Client: What is the target?

Consultant: Elongation factor Ts, the nucleotide exchange factor for EF-Tu in protein synthesis.

Client: Here are the sequences.

Target: MKDLDKIKMLRESTSLGISDCKNALKESDGDFSKALELLKKKGISVMEKKKGRTASQGLIEAYIHFGGNLGAMVEVNCETDFVAKTEVFKRFVKDLAMHVAAASPKYLDKNEIKEDELKNVSDADEYIKETCLLKQAFVKDNSRTIEDYLHEVVSQTGENVVIKRFVRYSLGE

Starting nanobody: QVQLVESGGGLVQAGGSLRLSCAASGFTNRPAIMAWYRQAPGKEREWVAAIITINGRTKYADSVKGRFTISRDNAKNTVYLQMNSLKPEDTAVYYCYVFTGDDYWGQGTQVTVSA

Here is the predicted structure of the unmutated complex.
Amino acid sequence: MKDLDKIKMLRESTSLGISDCKNALKESDGDFSKALELLKKKGISVMEKKKGRTASQGLIEAYIHFGGNLGAMVEVNCETDFVAKTEVFKRFVKDLAMHVAAASPKYLDKNEIKEDELKNVSDADEYIKETCLLKQAFVKDNSRTIEDYLHEVVSQTGENVVIKRFVRYSLGE
Amino acid sequence: QVQLVESGGGLVQAGGSLRLSCAASGFTNRPAIMAWYRQAPGKEREWVAAIITINGRTKYADSVKGRFTISRDNAKNTVYLQMNSLKPEDTAVYYCYVFTGDDYWGQGTQVTVSA
Repeated sequence: MKDLDKIKMLRESTSLGISDCKNALKESDGDFSKALELLKKKGISVMEKKKGRTASQGLIEAYIHFGGNLGAMVEVNCETDFVAKTEVFKRFVKDLAMHVAAASPKYLDKNEIKEDELKNVSDADEYIKETCLLKQAFVKDNSRTIEDYLHEVVSQTGENVVIKRFVRYSLGE
Repeated sequence: QVQLVESGGGLVQAGGSLRLSCAASGFTNRPAIMAWYRQAPGKEREWVAAIITINGRTKYADSVKGRFTISRDNAKNTVYLQMNSLKPEDTAVYYCYVFTGDDYWGQGTQVTVSA
């Protein structure tokens, strides 16, 4: 596989910039899998550095599924109104609303699950992946979790981005 | 590449049963919602039943509750509709539906319930 093709695949997989993808591939001696891991770790590191910054701007978005039987609303915050208006941020919030409607998360993350609730499930790891939004595989791209997608948005925008809250409605529940 | 293959339709007397199947293949991402819709002559396509694949929860239209059961074979990405106590009003073309962030529809299978 040519390096150009690997760079394209890395960009598609991580949504990080061409320069970052080129550097990761070079650092990995052309090994795609190693480069991908480096880029995912970079996304996590960027998110960790931005945690704790005040994020009071953002977007509320709703998704009503075909036929009107399922719907969701989400609030996602960022630091500035400028980032809230970017296509990257808007696409994430729309994707998140659609994902919540389709994947029925119960919690944002595993720290919201009470210890006694985890004791009552046969497979705690599977329960976390089923019920926690951040740990769910993104419905449009199962190679990444919602947390992975969030890391990509933080990296691309340079701001703290926080999933503040979500609600889901299913007709007749 | 994406294929939804429906089967199990046919002619049945009122009070009878049929089981529809839909084999879903060619998806890069796991189906998030699998469902059945139907369209009777001269009517709009309407929702019948759905299953949320991540947690297995099912939903039914009021007109079929207690008579129809949606189920899924996780290993095969196959969704089923067990239709019991069939009525002439259930006569329609039944469509398999899959959602992965995009909408996918089967070609439909005819169900005809005679009085």

Where is the site?

Consultant: It spans the target's His65–Phe66 loop, the helix bearing Met98 and Ala102, the Gln136–Asn142 loop and the C-terminal tail. Numbering is sequential along each chain, with no antibody scheme. All structures and binding outcomes here are computational predictions, not assay results.

Client: What does I33N/K59T do?

Consultant: Predicted binding is far weaker. In CDR1, Asn33 hydrogen-bonds to the backbone of target Ala102 but gives up isoleucine's packing against target His65. In CDR2, Thr59 loses lysine's hydrogen bond to the target's Leu171 backbone. Either loss could matter.

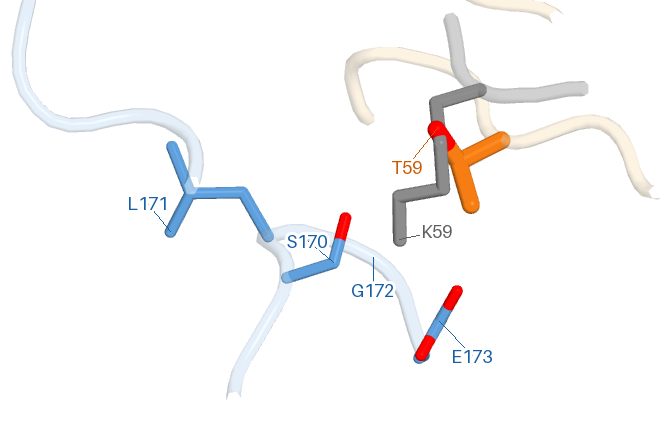
K59T beside target Ser170 to Glu173, with the old side chain gray, the new one orange and target residues blue. Only one of the repeated predictions is pictured each time, with dashes for its possible hydrogen bonds; some don't hold up in repeat predictions, and the text doesn't count them.

Client: And R30G/Y97M?

Consultant: It scores far below the starting sequence, with no reliable pose. Methionine cannot reproduce the hydrogen bond from CDR3's Tyr97 to target His65. Arg30 bonds to target Asn142 through its backbone, which glycine might loosen.

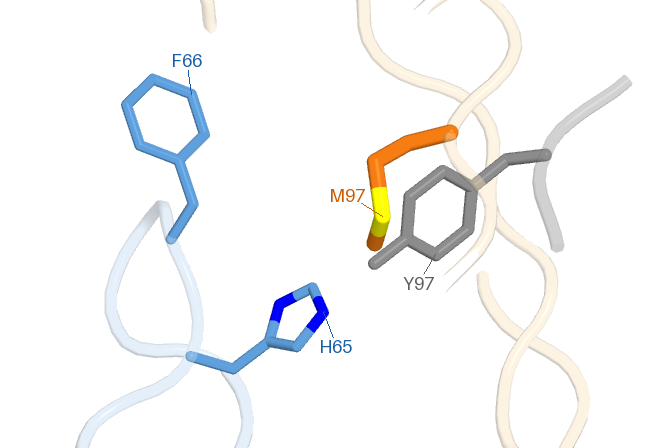
Y97M with target His65 and Phe66.

Client: What about I54R/R57L, both in CDR2?

Consultant: Predicted affinity is much lower. Ile54 rests against target Ala103, Glu130 and Gln136. Arg54 instead bonds to target Ser104 and forms a salt bridge with Glu173, but nears the target's Arg168, where repulsion may offset those gains. Leu57 adds packing against target Leu171.

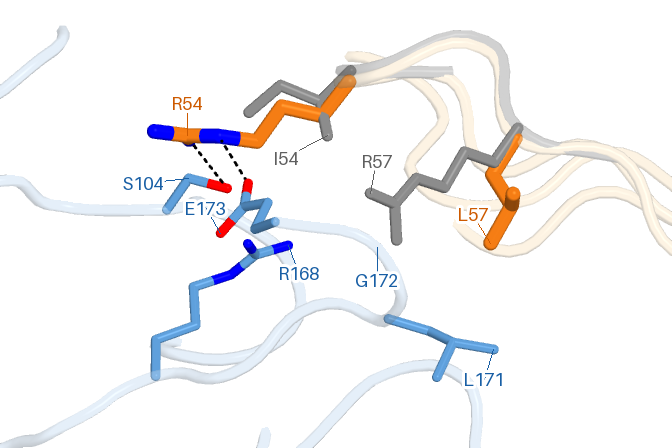
I54R/R57L near target Ser104, Arg168 and Glu173, with the old binder overlaid on the new pose.

Client: How does I52G/F99S fare?

Consultant: It scores far below the parent sequence, and its placement is uncertain. Binder Ile52 only grazes the target, but CDR3's Phe99 covers target His65, Met98 and Ala102. Small, polar serine probably leaves that patch unfilled, though glycine could also unsettle CDR2.

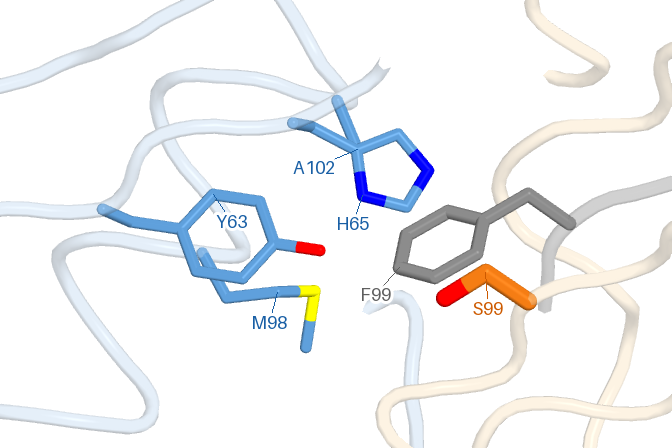
F99S with target Tyr63, His65, Met98 and Ala102.

Client: What happens with R30K/I54Y?

Consultant: Predicted binding is stronger, and this mutant becomes the parent sequence. Lys30 keeps the backbone bond to target Asn142. Tyr54 lies against target His99, Ala103, Gln136 and Val139 and hydrogen-bonds to the Ala137 backbone. A broad ring with a polar tip plausibly suits this mixed surface, although neither substitution appears alone.

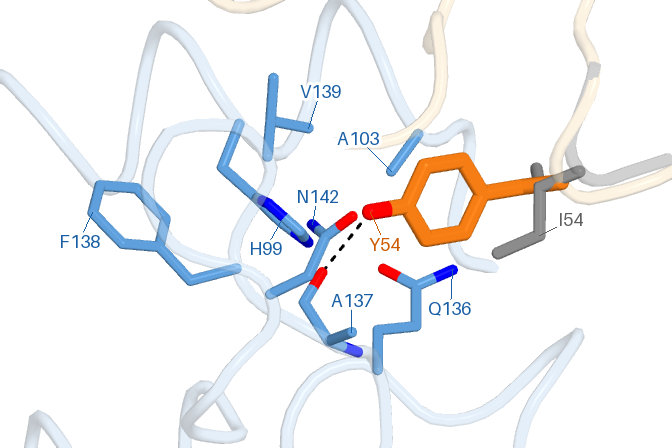
I54Y among target His99, Ala103, Gln136, Ala137 and Val139.

Client: And I52Y?

Consultant: It scores above the parent sequence and is carried forward. Like isoleucine, Tyr52 makes only glancing contacts, here with target Leu70, Ala102, Arg168 and Ser170. Binder Tyr54 gains packing on target Ala137, while binder Asn55 loses a bond to target Ser104. These shifts do not clearly explain the gain.

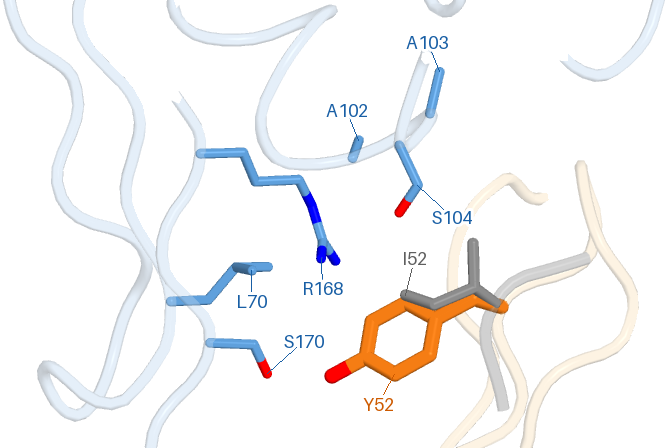
I52Y near target Leu70, Ala102, Arg168 and Ser170.

Client: What does K59P/D103M do?

Consultant: Predicted affinity is higher, so both substitutions stay. Pro59 trades lysine's hydrogen bonds for packing against target Gly172 and Glu173. In CDR3, Asp103 merely brushes target His65, whereas nonpolar Met103 meets target Phe66. The framework also gains contacts: Tyr37 bonds to the Phe66 backbone, and Trp47 touches target Asn69 and Leu171. A snugger fit may explain the result, but the credit cannot be divided.

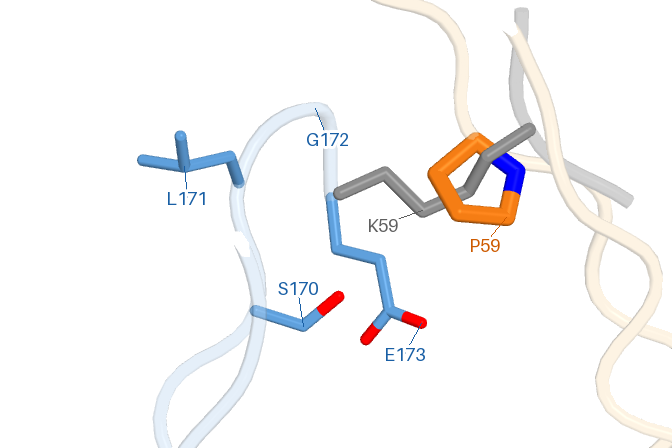
K59P beside target Ser170 to Glu173.

Client: How about P59H/T100K?

Consultant: Predicted binding is much weaker, without a dependable pose. Histidine may fit the target's tail less well than proline. Binder Thr100 skims target Val139 and Lys140, so a lysine there might meet like charge.

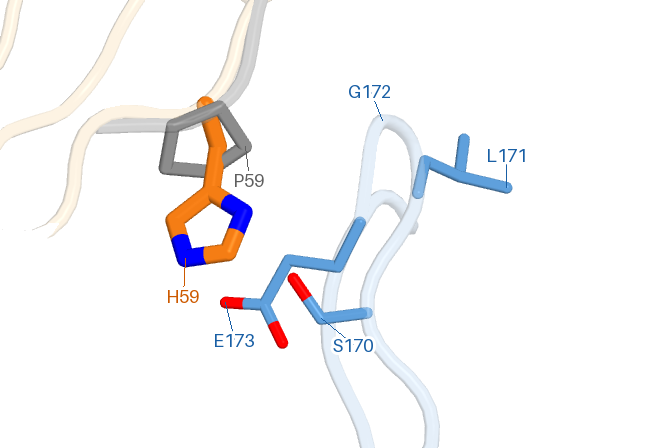
P59H overlaid on the earlier design's pose, beside target Ser170 to Glu173.

Client: And P59W?

Consultant: This mutant scores far below the parent sequence and has no well-defined pose. As a lone substitution, it shows that position 59 matters. Tryptophan may be too bulky where proline meets target Gly172 and Glu173, or the binder may need proline's rigidity.

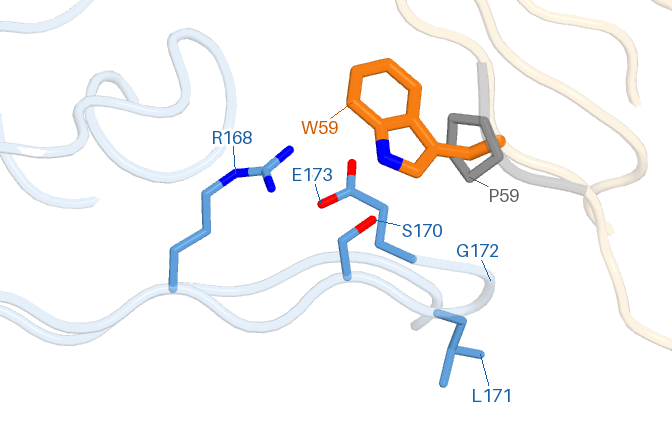
P59W overlaid on the earlier design's pose, near target Arg168 and Ser170 to Glu173.

Client: What about Y97Q?

Consultant: Predicted affinity is about the same, and the parent sequence stays. Gln97 keeps the hydrogen bond to target His65 but loses tyrosine's packing there, suggesting the ring is dispensable.

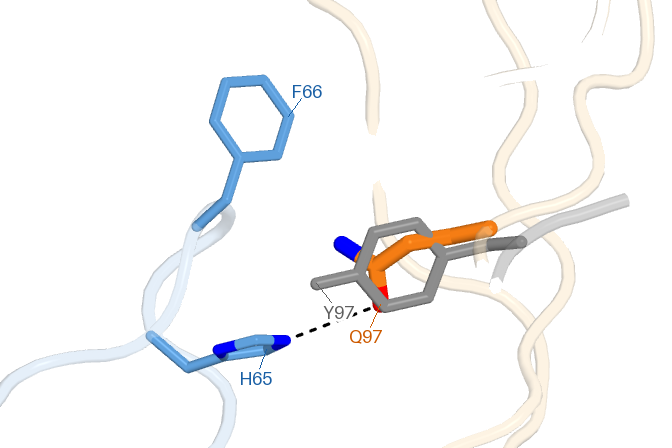
Y97Q with target His65 and Phe66.

Client: How does Y52W/G101S fare?

Consultant: Predicted binding is far weaker. In the parent sequence, Tyr52 now packs against target Leu70 and Glu173 and hydrogen-bonds to Ser170. Trp52 keeps Leu70 and reaches target Arg168, but bonds to Glu173 instead. In CDR3, Ser101 presses on target Lys140, which glycine only grazes. Added bulk at either position could be responsible.

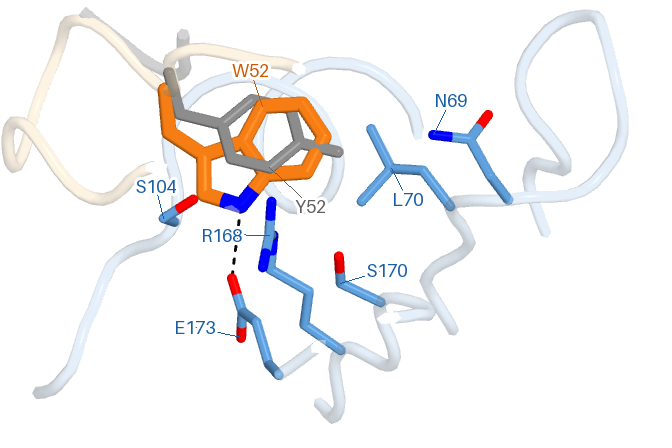
Y52W among target Leu70, Arg168, Ser170 and Glu173.

Client: And F99M/M103D?

Consultant: It scores below the parent sequence. Binder Met99 keeps target Met98 and Ala102 but loses the phenylalanine ring's contact with His65. Restoring Asp103 removes packing against target Phe66. Reduced cover over these neighbouring rings is a plausible cause.

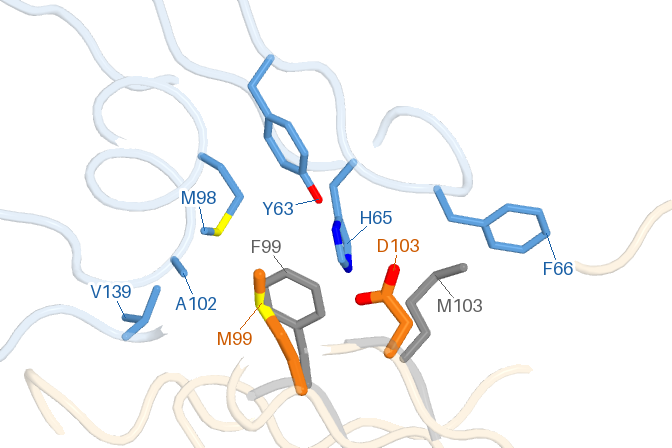
F99M/M103D with target His65, Phe66, Met98 and Ala102.

Client: What happens with Y54H/F99L?

Consultant: Predicted affinity is far lower, and no convincing pose emerges. Binder His54 may be too short for tyrosine's bond to target Ala137, while Leu99 lacks a flat ring to lay against target His65.

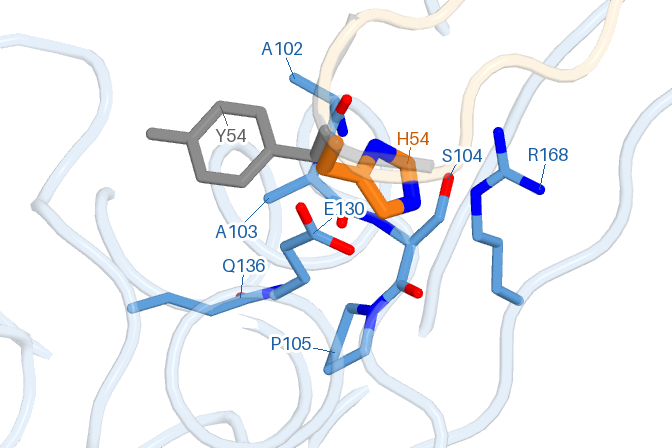
Y54H overlaid on the earlier design's pose, near target Ala103, Glu130 and Gln136.

Client: And Y54F/Y97R?

Consultant: The mutant scores far below the parent sequence, with its position unresolved. Phe54 lacks the hydroxyl that presumably bonds to target Ala137, and Arg97 brings a long, charged side chain toward target His65. Their effects cannot be separated.

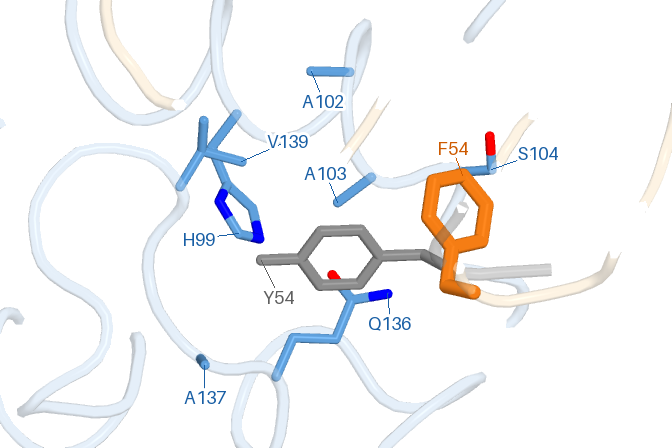
Y54F overlaid on the earlier design's pose, near target His99, Gln136, Ala137 and Val139.

Client: What does K30W/P59L do?

Consultant: Predicted binding is much weaker. Trp30 keeps the backbone bond to target Asn142 and adds packing there and on Ala137. Leu59, however, hardly reaches the tail. Binder Trp47 loses target Leu171, and binder Tyr52 loses target Leu70 and Ser170, suggesting this whole edge loosens.

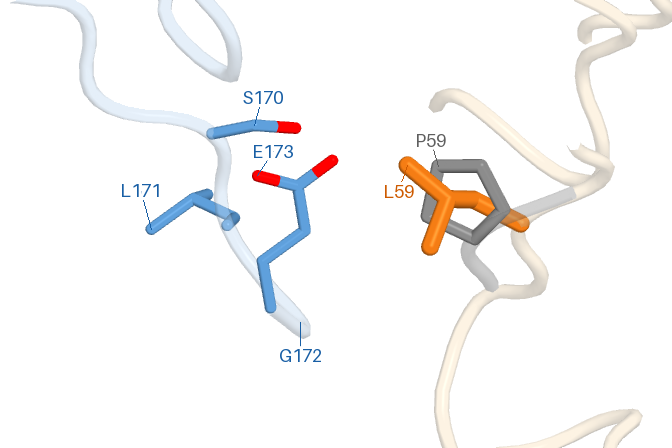
P59L beside target Ser170 to Glu173.

Client: How about Y97N/M103N?

Consultant: It scores level with the parent sequence, which is retained. Asn97 has no lasting target contact, and Asn103 only brushes target His65 and Phe66. Binder Tyr52 gains packing on target Arg168 and Ser170, perhaps compensating. Neither replaced side chain appears essential.

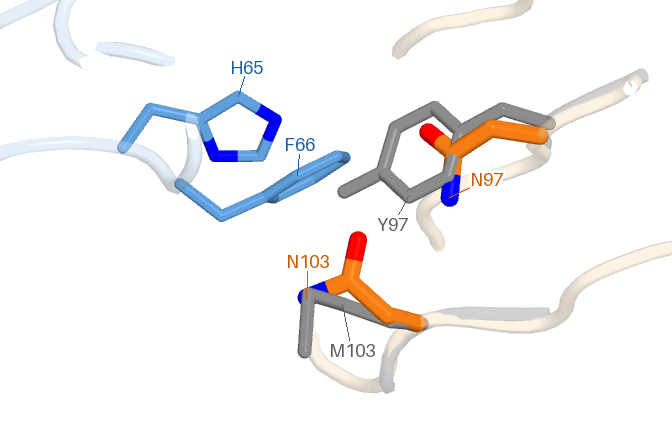
Y97N/M103N with target His65 and Phe66.

Client: Which design is best overall?

Consultant: R30K/I52Y/I54Y/K59P/D103M. It scores far above the starting nanobody, and its interface is confidently predicted.

Final sequence: QVQLVESGGGLVQAGGSLRLSCAASGFTNKPAIMAWYRQAPGKEREWVAAIYTYNGRTPYADSVKGRFTISRDNAKNTVYLQMNSLKPEDTAVYYCYVFTGDMYWGQGTQVTVSA

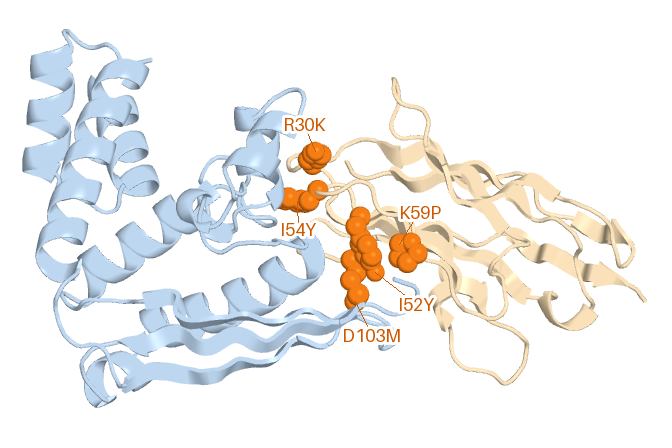
The final complex, with the target pale blue, the binder pale orange and side chains that differ from the start as orange spheres.

Client: So what does this target want from a binder?

Consultant: The predictions favor nonpolar cover over target His65 and Ala102, from binder Ile33 and aromatic Phe99, and framework Tyr37, Arg45 and Trp105 around target Phe66. In CDR2 they favor tyrosines that both pack and hydrogen-bond, at 54 toward target Ala137 and at 52 toward target Ser170, with compact Pro59 against the tail. Binder Asn29 and the backbone at 30 hold target Asn142.

Positions 97 and 103 appear more forgiving, accepting neutral amides. The clearest thing to avoid is tryptophan at 59. With less certainty, because the substitutions come in pairs, the predictions also disfavor other replacements for Pro59, losing the ring at 99, enlarging Tyr52 and placing positive charge near target Arg168 or Lys140.